Mutations in a minibinder against a putative transcriptional regulator

The target was a putative transcriptional regulator from Rhodobacterales.

Target sequence: MSTNAKIDLVFSALADATRRDILMMLLEDDMAVTDVADPFDMSLAAISKHLMILTKAGLISQEKRGRVKWCKLEPDAMRDAAIWMQSFGQYDALNIDALEAYLETQDLSIDKPS

Starting binder sequence: SEAARKERDMRVAGNRKELYLSQLRFLLEQVGDVPPGRLERLYNRVEEILSAYYRAAANAPTAEERHAYIDGRDRFWAGVMAALHS

The two are predicted to dock like this:
């Protein structure tokens, strides 16, 4: 599959609010397909079509664990699309000096956060 | 159960740590005009701090302290991103 065709699948998959919500849920943990469907007022068959679109775009993977099919986020799948989008950000040069300074304020002694 | 809640919290926290590190690696790969050794040291330092938060959450004696360490991890990450984009 060409890089342009792969990027097209990613952007097409992301151009749907339900599919973006599914991706946000998978940021927290892998999920059984039936659990993905629970928060949406739609059929399991409709959710399965969304999951197929996300799978074809490479944004998630699906696998059987025993009798249950599970979804897992594939976070590196957006890499080429992210690079493409960043090509328009002329002011987004990364500030390595500021990162280094910030890290110097961060001791490995992790105190109880407030 | 509380044991089951802790197991899920730590699995979720581990997944988030790996996602943050993947995002950092992606961003640092975009940086030019900086010695590769400097970028490697910055990456390793962020990884050390994220891992320290993870261990602190895993060892926290209460659910409240566990969640506070997870929140602190997220505030640290926000600082990383704010610094990089300053």
């Amino acid at each position: 599959m060409s890089t342009n065709a792969k990027i097209d699948l990613v952007f097409s998959a992301l151009a749907d609010a339900t599919r973006r919500d599914i991706l946000m849920m998978l940021l927290e943990d892998d999920m059984a397909v039936t659990d993905v469907a629970d928060p949406f007022d739609m059929s399991l068959a409709a959710i399965s079509k969304h999951l197929m679109i996300l799978t074809k775009a490479g944004l998630i993977s699906q696998e059987k664990r025993g009798r249950v099919k599970w979804c897992k986020l594939e976070p590196d799948a957006m890499r080429d699309a992210a690079i493409w989008m960043q090509s328009f950000g002329q002011y987004d040069a990364l500030n390595i000096d500021a990162l280094e300074a910030y890290l110097e304020t961060q001791d490995l002694s992790i105190d109880k956060p407030s | 159960s509380e044991a089951a809640r802790k197991e899920r919290d730590m699995r979720v926290a581990g997944n988030r740590k790996e996602l943050y590190l993947s995002q950092l690696r992606f961003l640092l790969e975009q940086v030019g005009d900086v010695p590769p050794g400097r970028l490697e040291r910055l990456y390793n330092r962020v990884e050390e701090i994220l891992s320290a938060y993870y261990r602190a959450a895993a060892n926290a004696p209460t659910a409240e302290e566990r969640h506070a360490y997870i929140d602190g991890r997220d505030r640290f990450w926000a600082g990383v991103m704010a610094a990089l984009h300053s």

All structures and effects on binding were computed, and none was tested by experiment.

Trial 1 made G79→K and A83→F in the binder's third helix, where G79 grazed target Y102 and A83 lay against target A98 and L99. This form was predicted to perform on a par with the starting sequence, which remained the working design. Both new side chains met target Y102, but binder F76 lost its backbone hydrogen bond to that residue and binder V80 lost contact with it, so gains and losses may have cancelled.

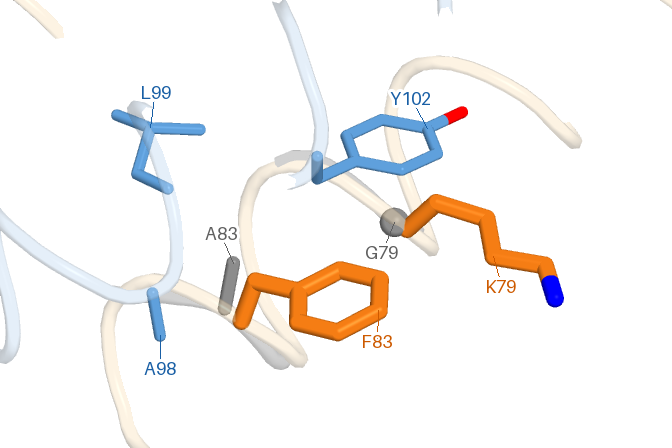
A83→F and G79→K by target A98, L99 and Y102, with old side chains gray, new ones orange and target residues blue. The close-ups each come from a single predicted structure, whose polar contacts are dashed; a bond that most other predictions lack is treated as absent in the text.

Trial 2 combined E18→R, L19→F and Q30→L in the first helix with E40→A in the second. L19 rested on target L27, Q30 skimmed target I83 and Q86, and neither glutamate had a lasting contact. Predicted affinity was raised, and this became the working design. F19 spread across target L27, L73 and P75, L30 met target Q86, and R18 hydrogen-bonded to the backbone of target L73 despite the like charge of K72 beside it. A40 stayed clear. Fuller nonpolar packing and the new hydrogen bond plausibly helped, though no mutation was isolated.

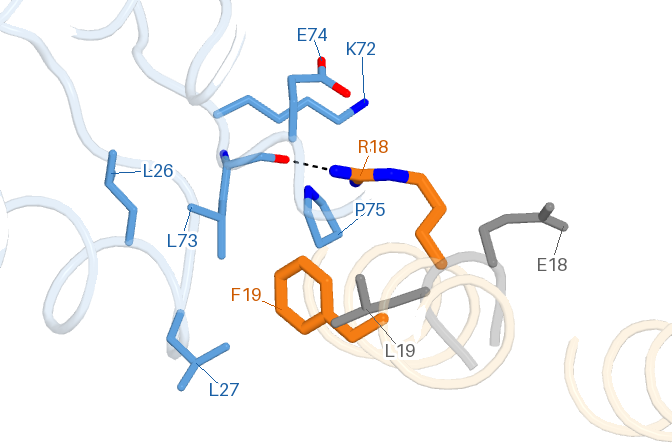
L19→F and E18→R among target L27, K72, L73, E74 and P75.

Trial 3 paired T62→S, in a loop free of the target, with A83→F, where alanine touched target A98, L99 and Y102. Taken together, the mutations appeared binding-neutral in the model and were not kept. S62 made no contact, while F83 retained target A98 and Y102 but lost L99, suggesting that extra bulk offered little here.

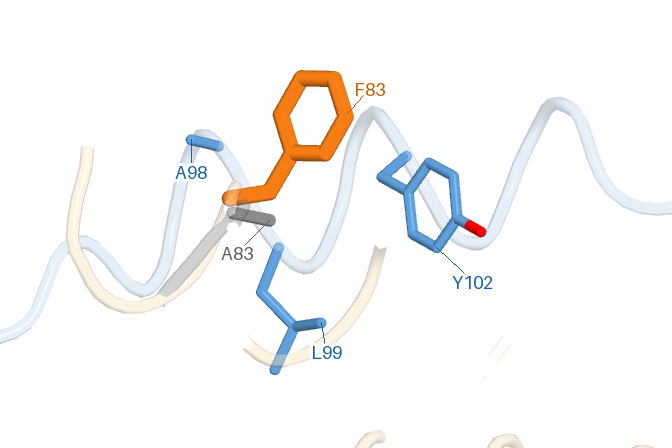
A83→F beside target A98, L99 and Y102.

Trial 4 introduced R11→H and R18→K in the first helix and E48→M and R55→M in the second. R11 formed a salt bridge with target D29 and lay against target D30, R18 bonded to the target backbone, and the other two had no regular partner. Predicted binding got worse. H11 only brushed target D29, and K18 and M55 were unengaged. The lost arginine contacts probably outweighed the new packing of M48 against target L108.

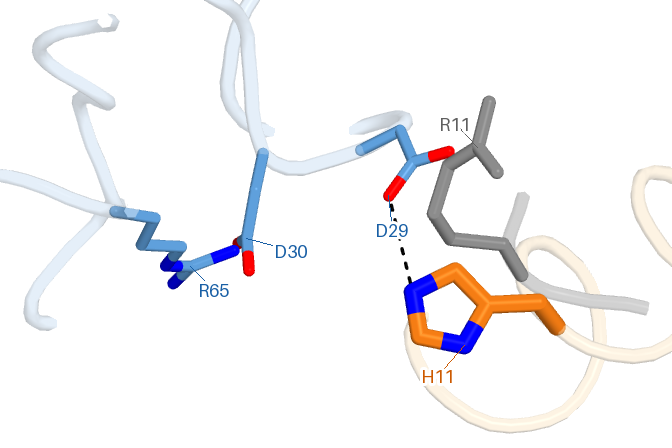
R11→H near target D29, D30 and R65.

Trial 5 made V12→H in the first helix, where valine touched target D29, and E48→Q at a position without steady contact. The prediction was a probable loss in affinity. H12 lay against target E28 instead, Q48 stayed free, and binder F19 lost target L73. The larger, more polar histidine may have disturbed the seating of the helix.

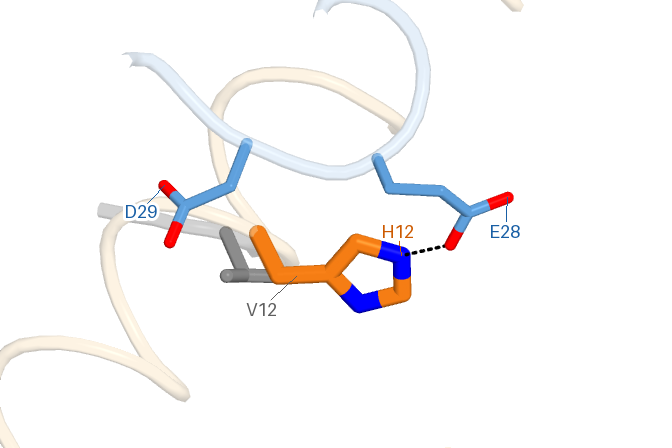
V12→H beside target E28 and D29.

Trial 6 joined R11→Q, at the salt bridge to target D29, with V80→A, where the third helix met target L99 and Y102. This form was predicted to perform worse than the working design. Q11 merely skimmed the target's acidic E28, D29 and D30, and A80 no longer reached target L99. Either the missing charge or the reduced nonpolar packing could have been responsible.

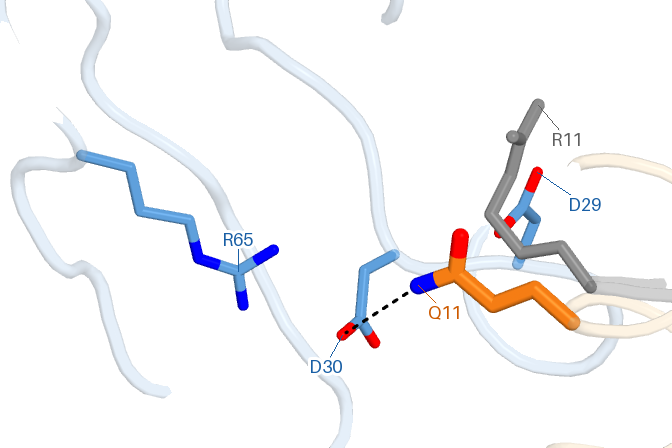
R11→Q near target D29, D30 and R65.

Trial 7 made R16→Q and R25→Y in the first helix. R16 grazed target L27, while R25 formed a salt bridge with target D76, close to target R79. Computed affinity was sharply lowered. Neither replacement held a contact, the binder shifted on the target, and binder R11 and N15 lost their bonds to target D29 and D30. One or both of the replaced arginines may have helped to orient the helix.

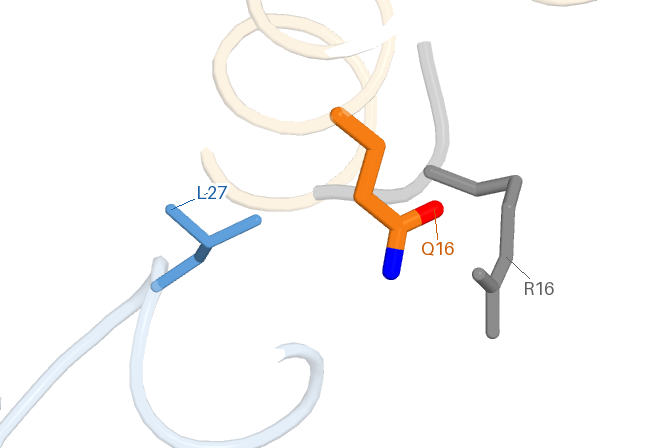
R16→Q beside target L27.

Trial 8 combined R11→S, again at the partner of target D29, with R75→L, where the third helix lightly touched target Y102. In the model, the pair appeared to disfavor binding. L75 remained marginal, S11 had no lasting contact, and binder R18 lost its bond to the target backbone. Short, uncharged serine was presumably a poor match for the acidic loop.

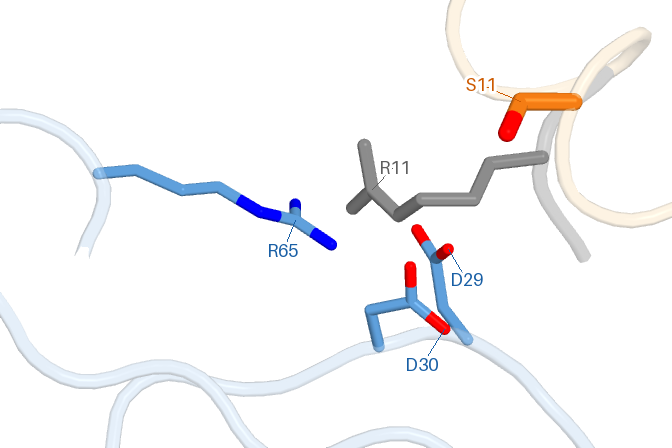
R11→S near target D29, D30 and R65.

Trial 9 made R18→Q, L27→I and E29→D in the first helix and V46→S in the second. The old residues contacted target L73, L94, R79 and L103, respectively. Modeled binding got worse. I27 preserved the packing and D29 the salt bridge, but Q18 disengaged, S46 scarcely reached target L103, and binder F19 lost target L73 and P75. The mutations at 18 and 46 therefore seemed the likelier causes.

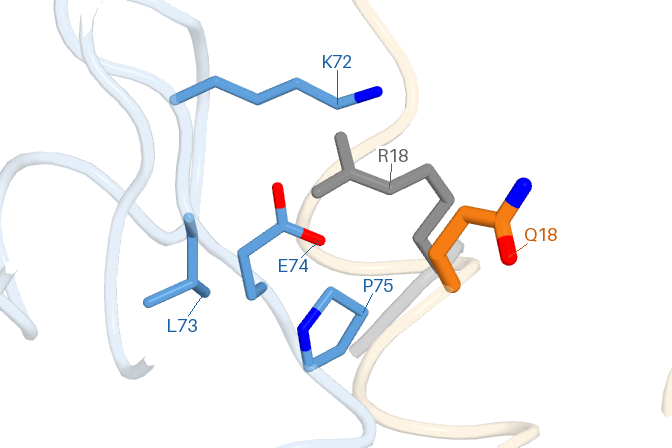
R18→Q beside target K72, L73, E74 and P75.

Trial 10 placed F76→L and G79→A in the third helix. F76 lay against target Y102, L103 and Q106, with a backbone hydrogen bond to the tyrosine, which G79 only grazed. The calculation pointed to a probable drop in affinity. L76 and A79 each packed against target Y102 alone, suggesting that leucine could not cover the surface spanned by the aromatic ring.

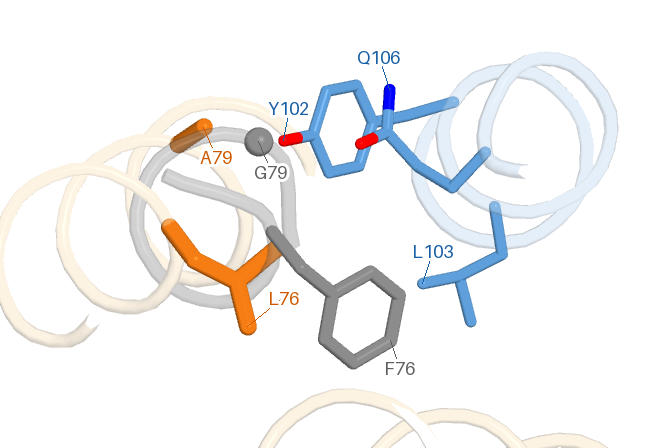
F76→L and G79→A by target Y102, L103 and Q106.

Trial 11 combined R11→N, F19→G and E29→K in the first helix with Y69→A in the third. R11 and E29 formed salt bridges with target D29 and R79, F19 covered target L27, L73 and P75, and Y69 had no stable contact. This form was predicted to perform far worse than the working design. The binder moved, G19 just brushed target M24, and the other new residues were unengaged. Removing a nonpolar anchor along with the salt bridges probably unseated the first helix, which glycine may also have destabilized.

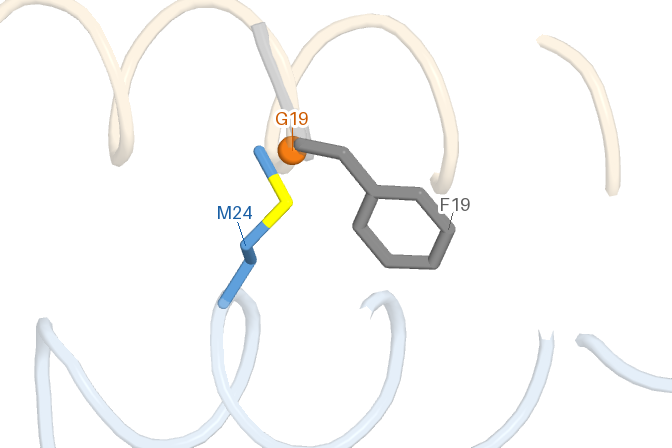
F19→G near target M24, with the old binder laid onto the new pose.

Trial 12 made N15→K, where the first helix hydrogen-bonded to target D30, and A83→L, against target A98, L99 and Y102. Predicted affinity was greatly lowered. Yet K15 gained a salt bridge to target D30 and a hydrogen bond to the backbone of target L26, and L83 kept its partners. These contacts did not explain the result, although binder R18 and F19 both lost target L73, hinting that the added bulk impaired the fit elsewhere.

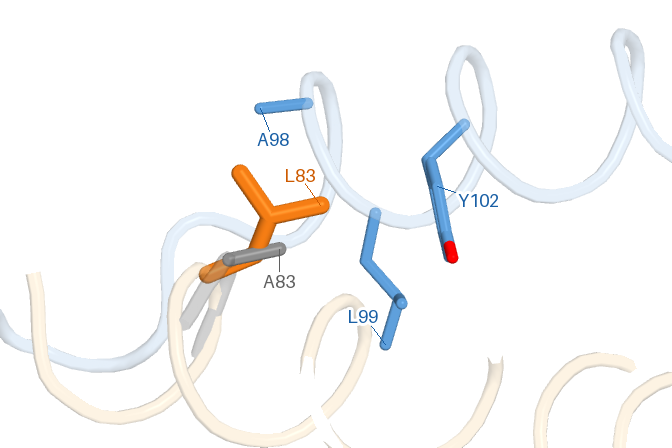
A83→L by target A98, L99 and Y102, with the old binder laid onto the new pose.

Trial 13 paired F26→T in the first helix with V34→E in the following loop. F26 rested on target A82 and I83, and V34 hardly reached target I96. Together the mutations appeared to favor binding in the model, and both entered the working design. T26 met target R79 and E34 lay against target I96, while binder R18 gained a salt bridge to target E74 and binder L30 reached target I83. The smaller threonine may have let the helix settle, but E34 could equally have contributed.

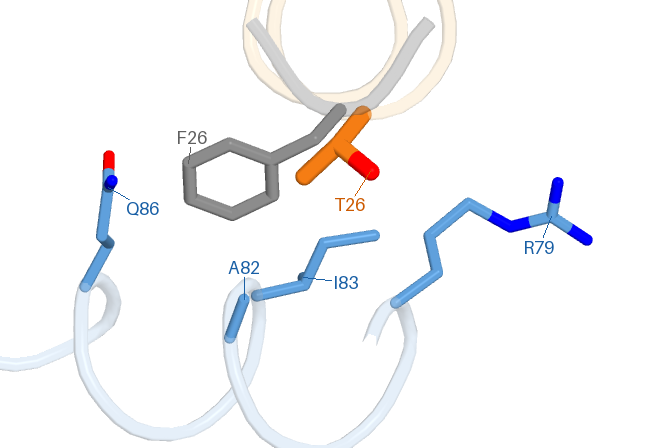
F26→T among target R79, A82, I83 and Q86.

Trial 14 made the reversion T26→F together with L30→R. T26 touched target R79, and L30 touched target I83 and Q86. Predicted binding got worse, even though F26 covered target A82, I83 and Q86, and R30 kept the leucine's partners and added a hydrogen bond to target Q86. Binder E29 lost target I83, but the contacts offered no clear explanation. The result was consistent with a preference for a small residue at 26, a nonpolar one at 30, or both.

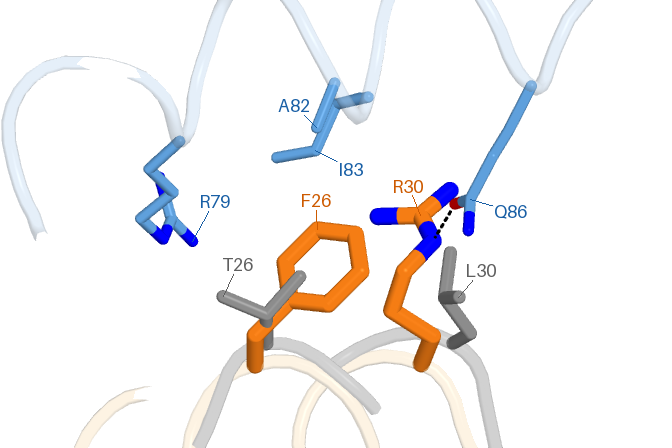
T26→F and L30→R among target R79, A82, I83 and Q86.

Trial 15 joined Q23→E, at a first-helix position without regular contact, with G79→K, where glycine grazed target Y102. The prediction was a probable gain in affinity, and both mutations were carried forward. E23 stayed free, K79 lay against target Y102, and binder E65 formed a salt bridge with target K112, although binder F76 lost some contacts. Lysine's long aliphatic stem can suit an aromatic ring, but it brought no net gain in trial 1, so any benefit seemed to depend on the accompanying residues.

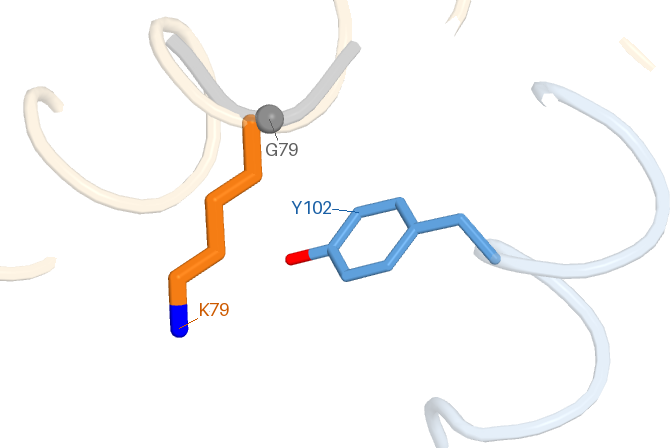
G79→K beside target Y102.

Trial 16 made R11→G and V80→A. R11 engaged target D29 and D30, and V80 touched target L99 and Y102. This form was predicted to perform far worse than the working design. G11 had no contact, A80 kept only target Y102, and binder R8 and L42 lost target D29 and L99, respectively. As in trial 6, weakening a charged patch and a nonpolar patch together was the likely cause.

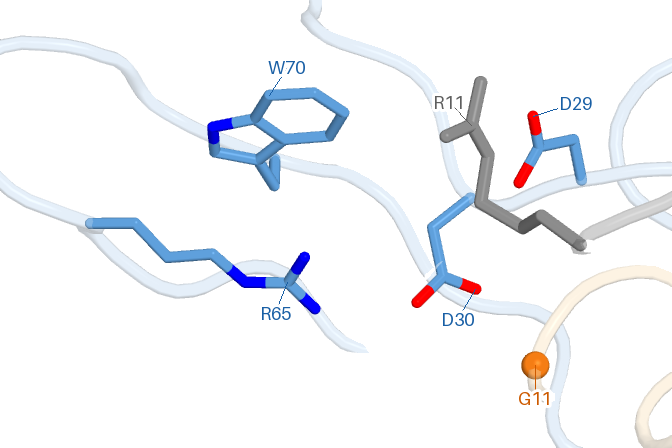
R11→G near target D29, D30, R65 and W70.

The best design overall came from trial 15 and was predicted to bind far better than the starting sequence, with a confidently modeled interface. It carried E18→R, L19→F, Q23→E, F26→T, Q30→L, V34→E, E40→A and G79→K.

Final binder sequence: SEAARKERDMRVAGNRKRFYLSELRTLLELVGDEPPGRLARLYNRVEEILSAYYRAAANAPTAEERHAYIDGRDRFWAKVMAALHS

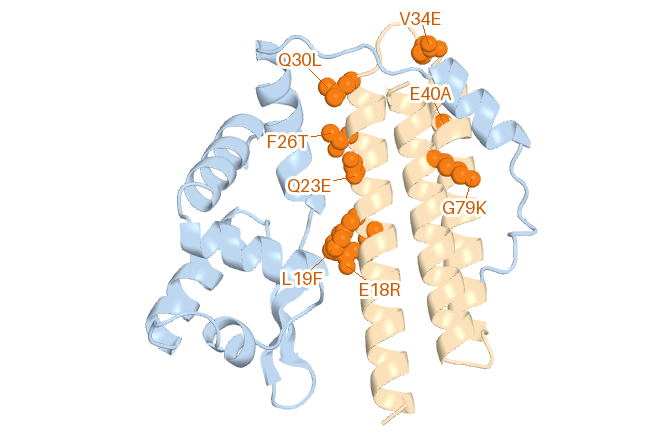
The final complex, with the target pale blue, the binder pale orange and side chains that differ from the start as orange spheres.

The predictions favored a first helix that matched the target's charges: arginine at 11 for target D29, arginine at 18 for target E74 and the L73 backbone, arginine at 25 for target D76, and an acidic residue at 29 for target R79. Among these they favored phenylalanine at 19 over target L27, L73 and P75, a small residue at 26 and leucine at 30. Against the target helix bearing L99, Y102 and L103, they favored the binder's nonpolar V46, F76 and V80, with lysine accommodated at 79 and alanine sufficient at 83. Because mutations always came in groups, these preferences remained inferences. The changes to avoid, on the predictions, were replacing the interface arginines, trimming the nonpolar residues at 19, 46, 76 and 80, and adding bulk at 12, 15 or 83, where a local contact could come at the expense of the wider fit.